Mutations in a nanobody interface with a MoaD/ThiS family protein

The target is a MoaD/ThiS family protein from Gammaproteobacteria, and the sequence used may be one domain of it. Proteins of this family are best known as small sulfur carriers in cofactor biosynthesis. The binder is a nanobody of 118 residues, numbered sequentially along the chain, as is the target. All structures and binding outcomes described here were computed, not measured, and would need experiments to confirm them.

Target sequence: MALVIFSSELQKFTGEERVEVSASTYRQLVDGILKRYPDMPPEEITEKAVSIDGMIIQDPLLDPVDENSEVHFLDRISGG

Starting binder sequence: EVQLVESGGGLVQPGGSLRLSCAASGYTDSIDIMGWYRQAPGKGREFVAAISRSGIKYYADSVKGRFTISRDNSKNTVYLQMNSLRAEDTAVYYCAALDEDDDEFSYWGQGTQVTVSS

Backbone model:
Amino acid sequence: MALVIFSSELQKFTGEERVEVSASTYRQLVDGILKRYPDMPPEEITEKAVSIDGMIIQDPLLDPVDENSEVHFLDRISGG
Amino acid sequence: EVQLVESGGGLVQPGGSLRLSCAASGYTDSIDIMGWYRQAPGKGREFVAAISRSGIKYYADSVKGRFTISRDNSKNTVYLQMNSLRAEDTAVYYCAALDEDDDEFSYWGQGTQVTVSS
Repeated sequence: MALVIFSSELQKFTGEERVEVSASTYRQLVDGILKRYPDMPPEEITEKAVSIDGMIIQDPLLDPVDENSEVHFLDRISGG
Repeated sequence: EVQLVESGGGLVQPGGSLRLSCAASGYTDSIDIMGWYRQAPGKGREFVAAISRSGIKYYADSVKGRFTISRDNSKNTVYLQMNSLRAEDTAVYYCAALDEDDDEFSYWGQGTQVTVSS
């Protein structure tokens, strides 16, 4: 399972800093997170920057996520 | 099989608007993601926007704030509202669909030309 680390803004919806999610791609990962935290508006997570195994991914929709991947959702700095 | 039919392309001046439509027909029950890619002459196909069956929206950074994707699940149709068009938006726009069991887009439309020119 991939290890997901949530930004501070996302933790307002998750109540936890990290969770393990089974997914093969970014979109499956997001689907799994939204299913686990149904009160999270989808825009809160889809608009975050994402790092997969230390690499910032710009357009991640179908990017692969490995069984041992570490995925960070990062709060964006406005105006950027 | 799934067939995708785009419409709404055309010629528009910079700053103008167009609305693209893509209707899916055939065995659509397993389609999860529908979206748009575009290809300018001599360039690779690039992601534009996508929307899941549940309404989760994804945008390329280059189109955020200008393009809006929406979906009518009762008609299996996805829409792309393109505002504030620029010359660099000129491309053939392809509708694409992803089966829920796949990791890659498997179905592609024929493309519709969008030209932004003075």

The starting design sat on the target through all three CDRs and some framework. In CDR1, binder Asp32 formed a salt bridge with target Arg27, although it also lay near the like-charged Asp31, and Ile33 packed against Arg27. In CDR2, Ile56 covered target Leu34 and Pro42, while Tyr58 lay against Tyr26, Thr46 and Leu61. In CDR3, Leu98 packed on Arg27, the backbone of Asp102 hydrogen-bonded to Arg27, Asp103 packed on Thr25 and hydrogen-bonded to Gln28, and Phe105 covered Leu61 and Leu62. From the framework, Phe47 packed on Asp59 and Leu61, and Asp61 hydrogen-bonded to Gln58 despite the nearby negative charge of Asp59. Lys64 sat near Arg76, another pair of like charges. This was the first working design.

1. The first mutant carried methionine in place of Ala50, threonine in place of Lys57 and threonine in place of Asp103. Its binding was predicted to be far worse than that of the working design, which stayed as it was. In CDR2, Ala50 and Lys57 had only grazed target Leu61 and Thr46. Asp103 in CDR3 had done more, packing on Thr25 and hydrogen-bonding to Gln28. The mutant could not be placed reliably on the target, so its new contacts cannot be read. Loss of the acidic group at 103 may have contributed, but the three mutations were not separated.

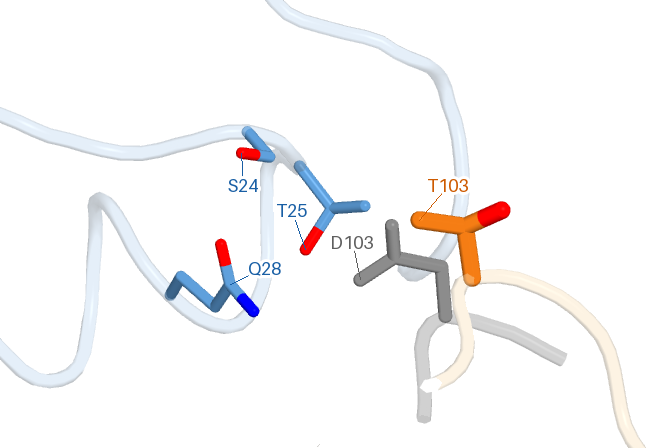
Threonine in place of binder Asp103, near target Ser24, Thr25 and Gln28; the old side chain is gray, the new one orange and the target's residues blue. The close-ups each come from a single predicted structure, whose polar contacts are dashed; the text counts only contacts that most of the models share.

2. Next came a single mutation in CDR2, glutamine in place of Tyr58. The model predicted a much weaker interface with the target, and the mutation was dropped. Tyr58 had packed against target Tyr26, Thr46 and Leu61; with glutamine, no trustworthy arrangement of the complex emerged. The likely reason is the loss of the aromatic ring, whose broad face a flexible polar chain cannot replace.

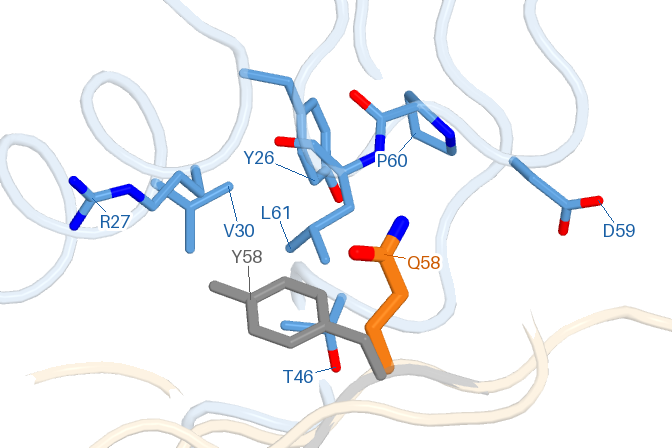
Glutamine in place of binder Tyr58, laid onto the earlier design's pose, with target Tyr26, Arg27, Val30, Thr46, Asp59, Pro60 and Leu61.

3. The third mutant had valine in place of Phe105 in CDR3. The predicted call was better binding, and valine was carried forward into the working design. Phe105 had packed on target Leu61 and Leu62, whereas Val105 only brushed Leu62. Elsewhere, Ile33 now reached Leu61, and Tyr37 packed on and hydrogen-bonded to Asp59. Against that, Tyr58 lost Tyr26, Leu98 lost Arg27 and Asp103 lost its packing on Thr25. The smaller side chain may have let the interface settle differently, though the mixed contacts do not fully account for the gain.

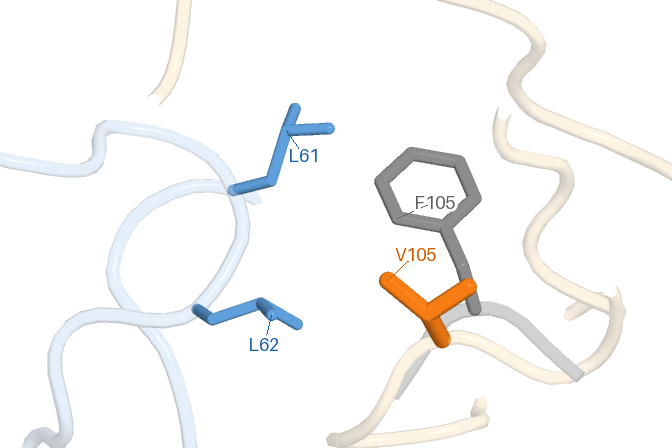
Valine in place of binder Phe105, with target Leu61 and Leu62.

4. Tyrosine in place of Asp101, also in CDR3, was tried on the valine-containing design. The consequence for complex formation was predicted to be about nil, and the working design was kept. Asp101 had made only slight contact with target Gln28; in the mutant, the backbone of Tyr101 hydrogen-bonded to that residue. Because the new bond came from the backbone, the tyrosine side chain itself seems to have added little.

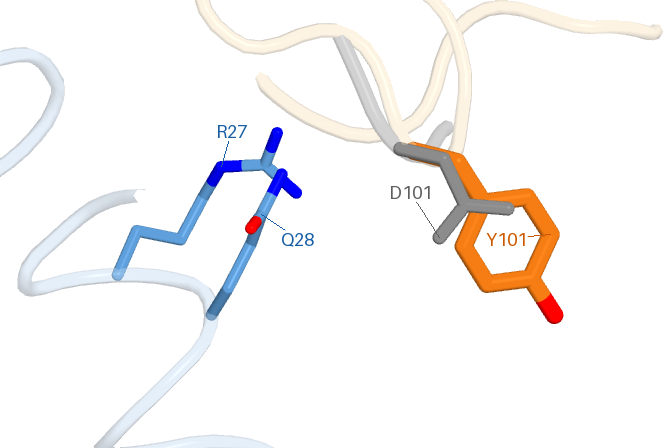
Tyrosine in place of binder Asp101, with target Arg27 and Gln28.

5. The fifth mutant combined isoleucine in place of Tyr58, asparagine in place of Asp103 and methionine in place of Glu104. Binding was predicted to be far worse than that of the working design, so none of the three was kept. Tyr58 had been packing on target Thr46, Pro60 and Leu61. Asp103 touched Ser24, Thr25, Gln28 and Leu62 only lightly, and Glu104 grazed Leu62. The model gave no dependable position for the mutant. Isoleucine is greasy but lacks tyrosine's ring, which may have mattered, although the changes in CDR3 could also have contributed.

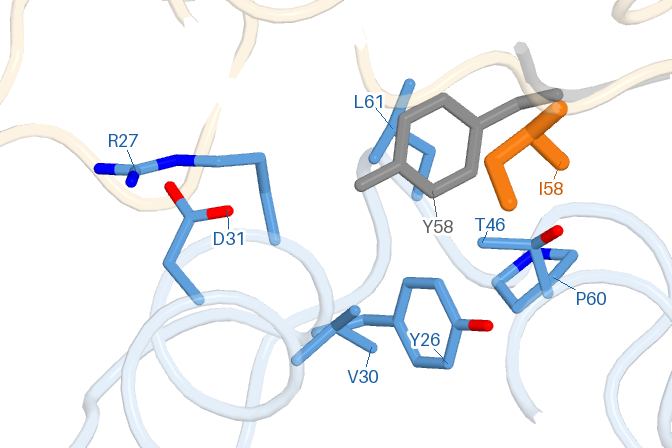
Isoleucine in place of binder Tyr58, with target Tyr26, Arg27, Val30, Asp31, Thr46, Pro60 and Leu61.

6. Another triple mutant had isoleucine in place of Ala50, leucine in place of Tyr58 and valine in place of Glu104. The model predicted a severely weakened interface, and the working design was unchanged. Ala50 had packed on target Leu61, Tyr58 on Thr46, Pro60 and Leu61, while Glu104 made marginal contact with Leu62. None of the replacements could be seen in a credible complex. Leucine, like isoleucine before it, offers no aromatic ring at 58, but the larger side chain at 50 is an equally open explanation.

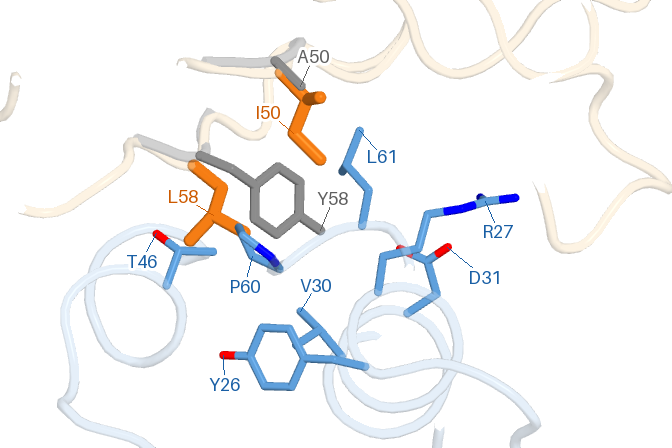
Leucine in place of binder Tyr58 and isoleucine in place of Ala50, laid onto the earlier design's pose, with target Tyr26, Arg27, Val30, Asp31, Thr46, Pro60 and Leu61.

7. This mutant had leucine in place of Ile33, isoleucine in place of Arg53 and phenylalanine in place of Val105. The predicted call was much better binding, and all three mutations entered the working design. Leu33 in CDR1 kept the packing of Ile33 on target Arg27 and Leu61. Residue 53 in CDR2 had no steady target contact before or after. Phe105 again covered Leu61 and Leu62. Tyr58 regained Tyr26, and Asp61 hydrogen-bonded to Gln58 and, through its backbone, to Asp59, while Tyr37 gave up its contacts with Asp59. The larger hydrophobic surface at 105 probably helped, but the gain belongs to the combination.

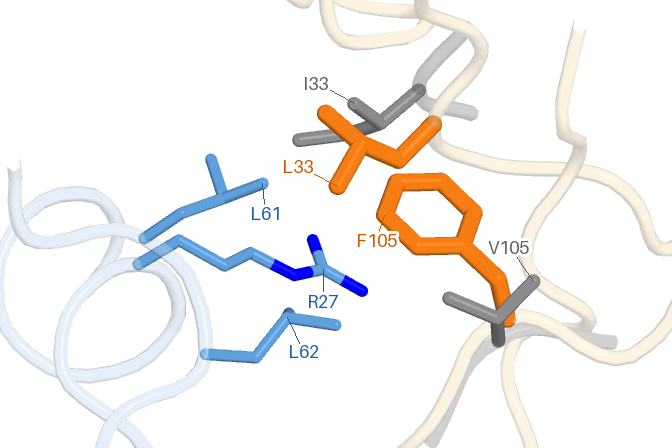
Leucine in place of binder Ile33 and phenylalanine in place of Val105, with target Arg27, Leu61 and Leu62.

8. Tyrosine in place of Phe105 followed. Its consequence for complex formation was predicted to be a large loss, and phenylalanine stayed. Phe105 had packed on both target leucines, 61 and 62; Tyr105 kept only Leu62. Ala50 also lost Leu61, Tyr58 lost Arg27, and Asp61 lost its hydrogen bond to Gln58. Tyrosine's added hydroxyl is polar and probably sits poorly against this leucine surface.

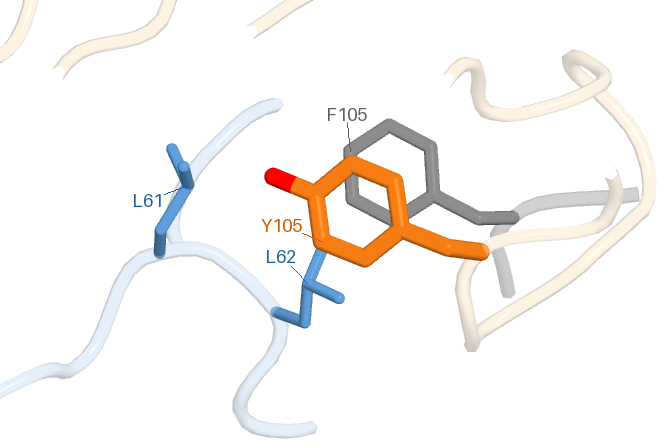
Tyrosine in place of binder Phe105, with target Leu61 and Leu62.

9. In CDR1, phenylalanine in place of Leu33 was predicted to bind far worse than the working design, and leucine was retained. Both side chains packed on target Arg27 and Leu61, so the direct contacts do not explain the drop. Around them, Phe47 gained Asp59, and Leu98 and the backbone of Asp102 gained Arg27. Ala50 lost Leu61, Tyr58 lost Arg27, and the backbone of Asp61 lost its bond to Asp59. The bulkier ring may have displaced these neighbors.

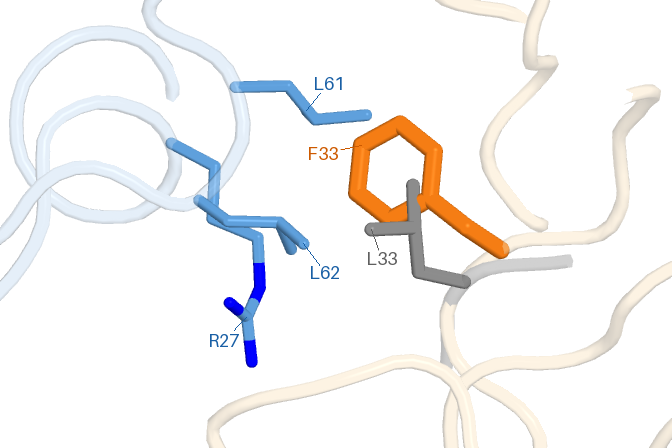
Phenylalanine in place of binder Leu33, with target Arg27, Leu61 and Leu62.

10. The next mutant carried aspartate in place of Leu33, tyrosine in place of Asp103 and arginine in place of Glu104. The model predicted a much weaker interface, and the working design was kept. Asp33 still packed on target Arg27 and gained a salt bridge with it, but lost Leu61. Tyr103 packed on Ser24, Thr25 and Gln28 without the hydrogen bond that Asp103 had made to Gln28. Residue 104 merely skimmed Leu62 in both designs. The new charge pair evidently did not rescue the mutant, perhaps because aspartate cannot replace leucine's hydrophobic contact, though the mutations remain entangled.

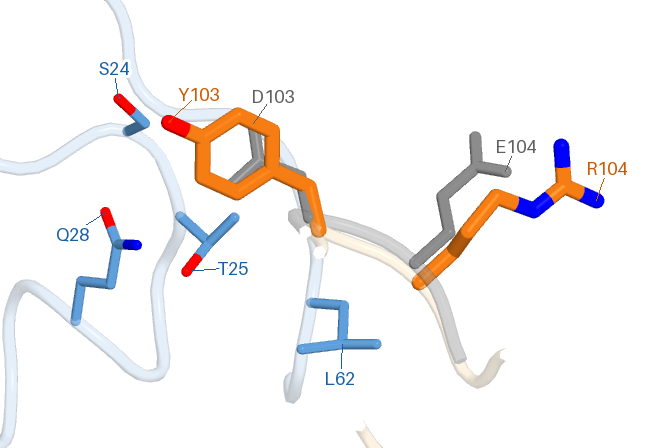
Tyrosine in place of binder Asp103 and arginine in place of Glu104, with target Ser24, Thr25, Gln28 and Leu62.

11. Tryptophan in place of Asp32, asparagine in place of Tyr58 and tryptophan in place of Phe105 were tested together. The predicted call was a large reduction in binding, and all three were discarded. Asp32 had held its salt bridge with target Arg27, Tyr58 had packed on Tyr26, Arg27, Thr46 and Leu61, and Phe105 on Leu61 and Leu62. The mutant had no interface that could be read with confidence. Asparagine's lack of a ring is one plausible cause, but this mutant cannot isolate it.

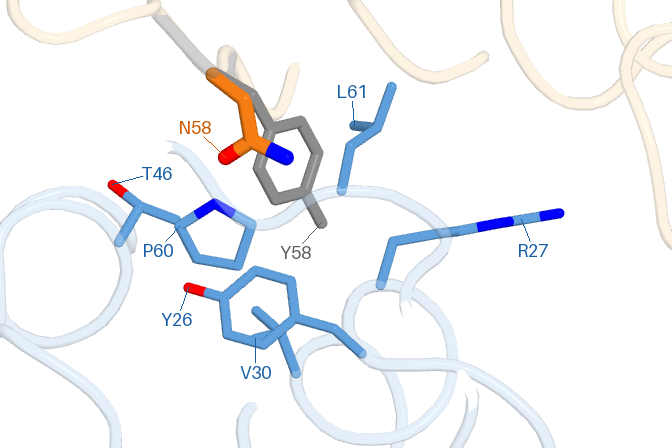
Asparagine in place of binder Tyr58, laid onto the earlier design's pose, with target Tyr26, Arg27, Val30, Thr46, Pro60 and Leu61.

12. Tyrosine in place of Asp103 was then examined alone. The consequence for complex formation was predicted to be a large loss, and aspartate stayed. Asp103 had packed on target Thr25 and hydrogen-bonded to Gln28; Tyr103 packed on Ser24 instead. Leu98 gained Arg27, but Tyr58 lost that residue and Asp61 lost its salt bridge with Arg76. The missing hydrogen bond to Gln28 is a reasonable explanation, as the small acidic side chain had been replaced by a large aromatic one.

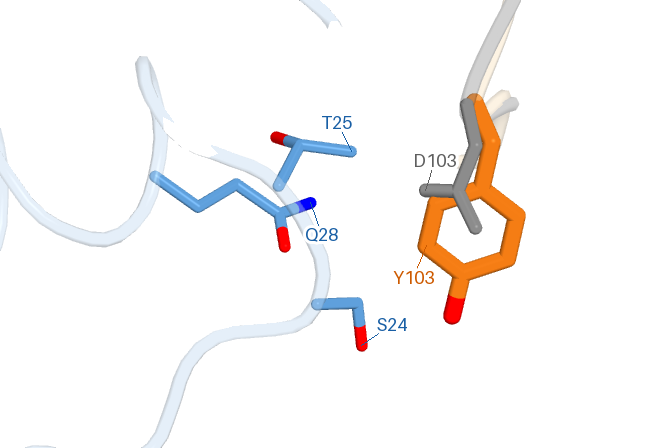
Tyrosine in place of binder Asp103, with target Ser24, Thr25 and Gln28.

13. Tyrosine in place of Ile56, in CDR2, was predicted to bind far worse than the working design, which kept its isoleucine. Both side chains packed on target Leu34 and Pro42. The listed contacts therefore give no explanation; tyrosine's greater size and polar hydroxyl may suit this hydrophobic patch less well.

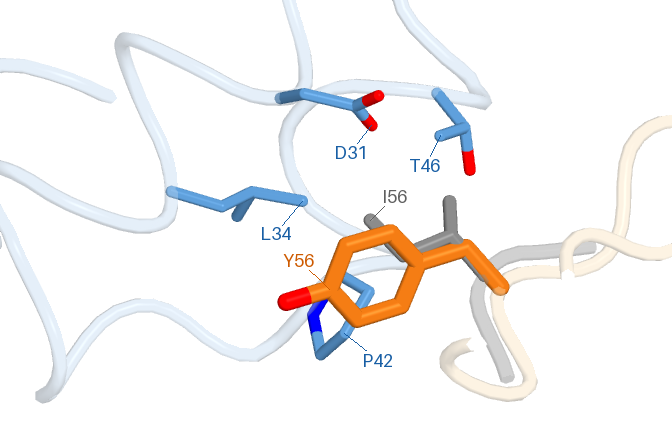
Tyrosine in place of binder Ile56, with target Asp31, Leu34, Pro42 and Thr46.

14. At the same position, lysine in place of Ile56 gave a greatly weakened interface according to the model, and it was not adopted. The isoleucine had covered target Leu34 and Pro42, but the lysine mutant lacked a convincing bound structure. A charged side chain is likely to be costly against a leucine and a proline.

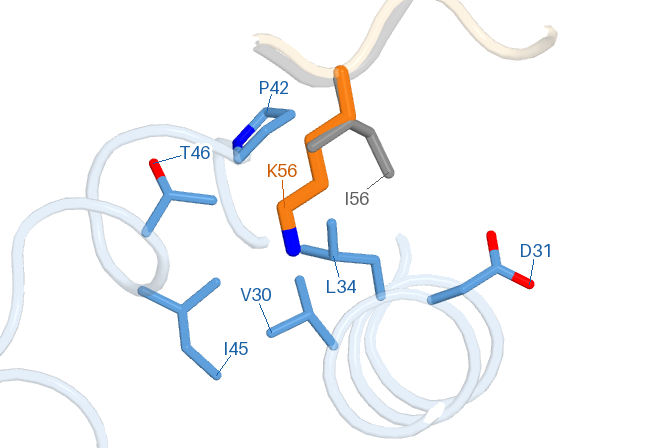
Lysine in place of binder Ile56, laid onto the earlier design's pose, with target Val30, Asp31, Leu34, Pro42, Ile45 and Thr46.

15. Isoleucine in place of Asp32 was tested in CDR1. The predicted call was essentially unchanged binding, and the working design kept aspartate. The salt bridge between Asp32 and target Arg27 gave way to a glancing contact from Ile32, while Leu98 began packing on the same arginine. That hydrophobic contact may have offset the lost charge pair.

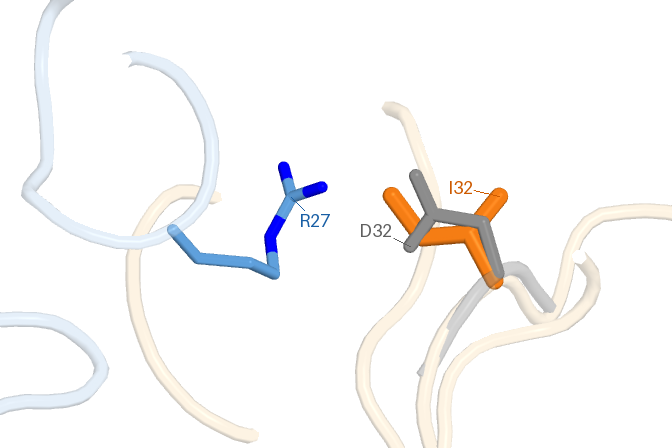
Isoleucine in place of binder Asp32, with target Arg27.

16. Proline in place of Ile56, proline in place of Leu98 and serine in place of Asp103 came together. The consequence for complex formation was predicted to be a loss, and none was carried forward. Pro56 packed on target Val30, Leu34, Pro42 and Thr46, a wider set than Ile56 had touched. Ser52 and Ser54 gained hydrogen bonds to Asp31, and Ser54 also packed on it. However, Ser103 lost the contacts with Thr25 and Gln28 and only skimmed Leu62. Pro98 kept a faint touch on Leu62 but not on Arg27. Asp32 lost its salt bridge, Ala50 its packing on Leu61, and Asp61 its hydrogen bond to Gln58. Losing the acidic group at 103 may have hurt, but no single mutation can be blamed.

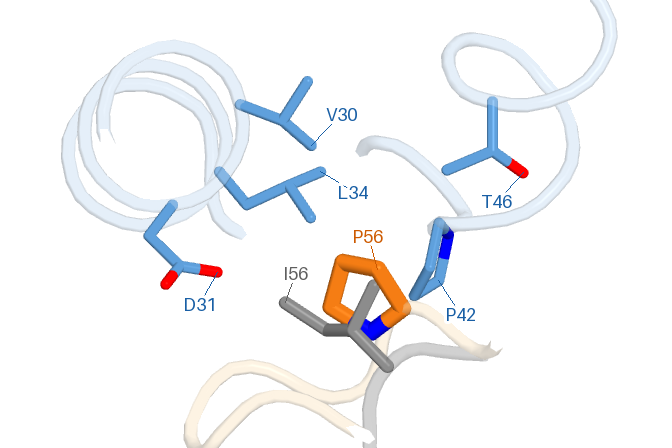
Proline in place of binder Ile56, with target Val30, Asp31, Leu34, Pro42 and Thr46.

17. This mutant had glutamine in place of Ile56, lysine in place of Tyr59 and tyrosine in place of Leu98. It was predicted to bind far worse than the working design, which was left alone. Ile56 had packed on target Leu34 and Pro42, whereas Tyr59 and Leu98 had made only minor contacts, with Asp59 and with Arg27 and Leu62 respectively. The mutant's placement was too uncertain to interpret. Polar glutamine in a hydrophobic contact may be part of the cause, but the other two mutations cannot be excluded.

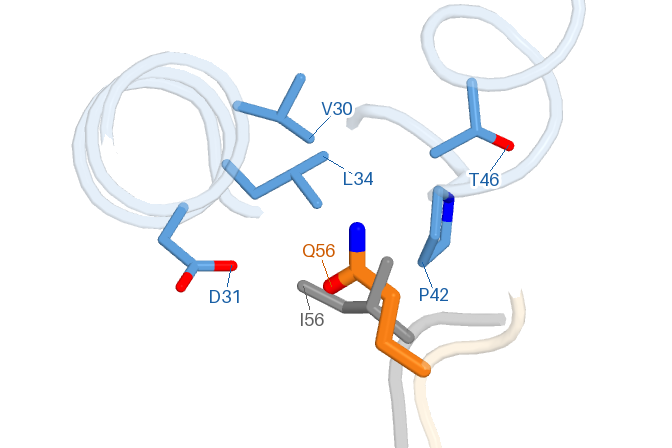
Glutamine in place of binder Ile56, with target Val30, Asp31, Leu34, Pro42 and Thr46.

18. Asparagine in place of Tyr58 was tested by itself. The model predicted a much weaker interface, and tyrosine was kept. Tyr58 had packed on target Tyr26, Arg27, Thr46 and Leu61; no reliable complex was obtained with asparagine. A short polar side chain without a ring probably cannot cover that mixed surface.

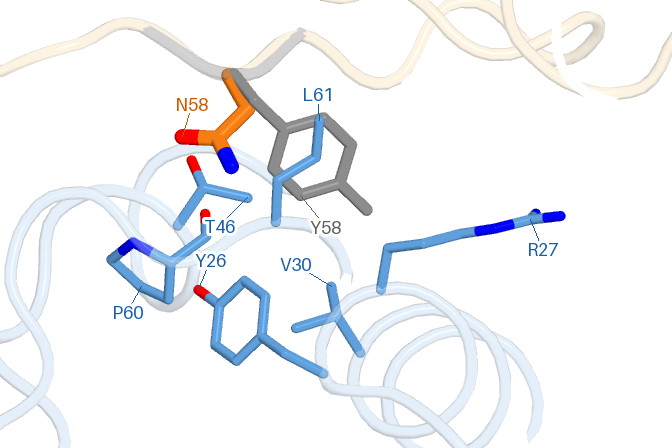
Asparagine in place of binder Tyr58, laid onto the earlier design's pose, with target Tyr26, Arg27, Val30, Thr46, Pro60 and Leu61.

The best design overall was the seventh mutant, predicted to bind far better than the start. Since Phe105 had been restored, it differed from the starting design only by Leu33 and Ile53.

Final binder sequence: EVQLVESGGGLVQPGGSLRLSCAASGYTDSIDLMGWYRQAPGKGREFVAAISISGIKYYADSVKGRFTISRDNSKNTVYLQMNSLRAEDTAVYYCAALDEDDDEFSYWGQGTQVTVSS

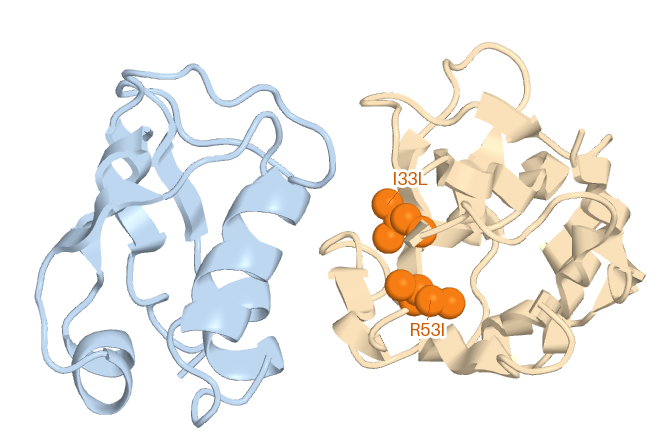
The whole final complex, with the target pale blue, the binder pale orange and the side chains that differ from the start shown as orange spheres.

The predictions favor a binder that covers this target's hydrophobic patches and keeps a few well-placed polar contacts. Position 58 appears to need tyrosine's aromatic ring against Tyr26, Arg27, Thr46 and Leu61: glutamine and asparagine each failed alone, and isoleucine and leucine fared badly in combinations. Position 56 favors isoleucine over Leu34 and Pro42; tyrosine and lysine were both much worse alone, while proline and glutamine were tested only in losing combinations.

Position 33 favors leucine over phenylalanine, facing Arg27 and Leu61. Position 105 depends on its surroundings: valine helped the starting design, yet phenylalanine returned as part of the most favorable combination, and tyrosine was then much worse. Position 103 favors aspartate, with its hydrogen bond to Gln28, over tyrosine. By contrast, the salt bridge from Asp32 to Arg27 looks dispensable, since isoleucine was predicted to do about as well. The benefit of Ile53 remains unresolved, because it had no steady target contact and was never tested alone.

What to avoid is polarity or charge against the leucine and proline surfaces, loss of the ring at 58, and the assumption that preserved contacts mean preserved binding. The mutations at 33 and 56 showed that a side chain can touch the same target residues and still be predicted to bind much worse.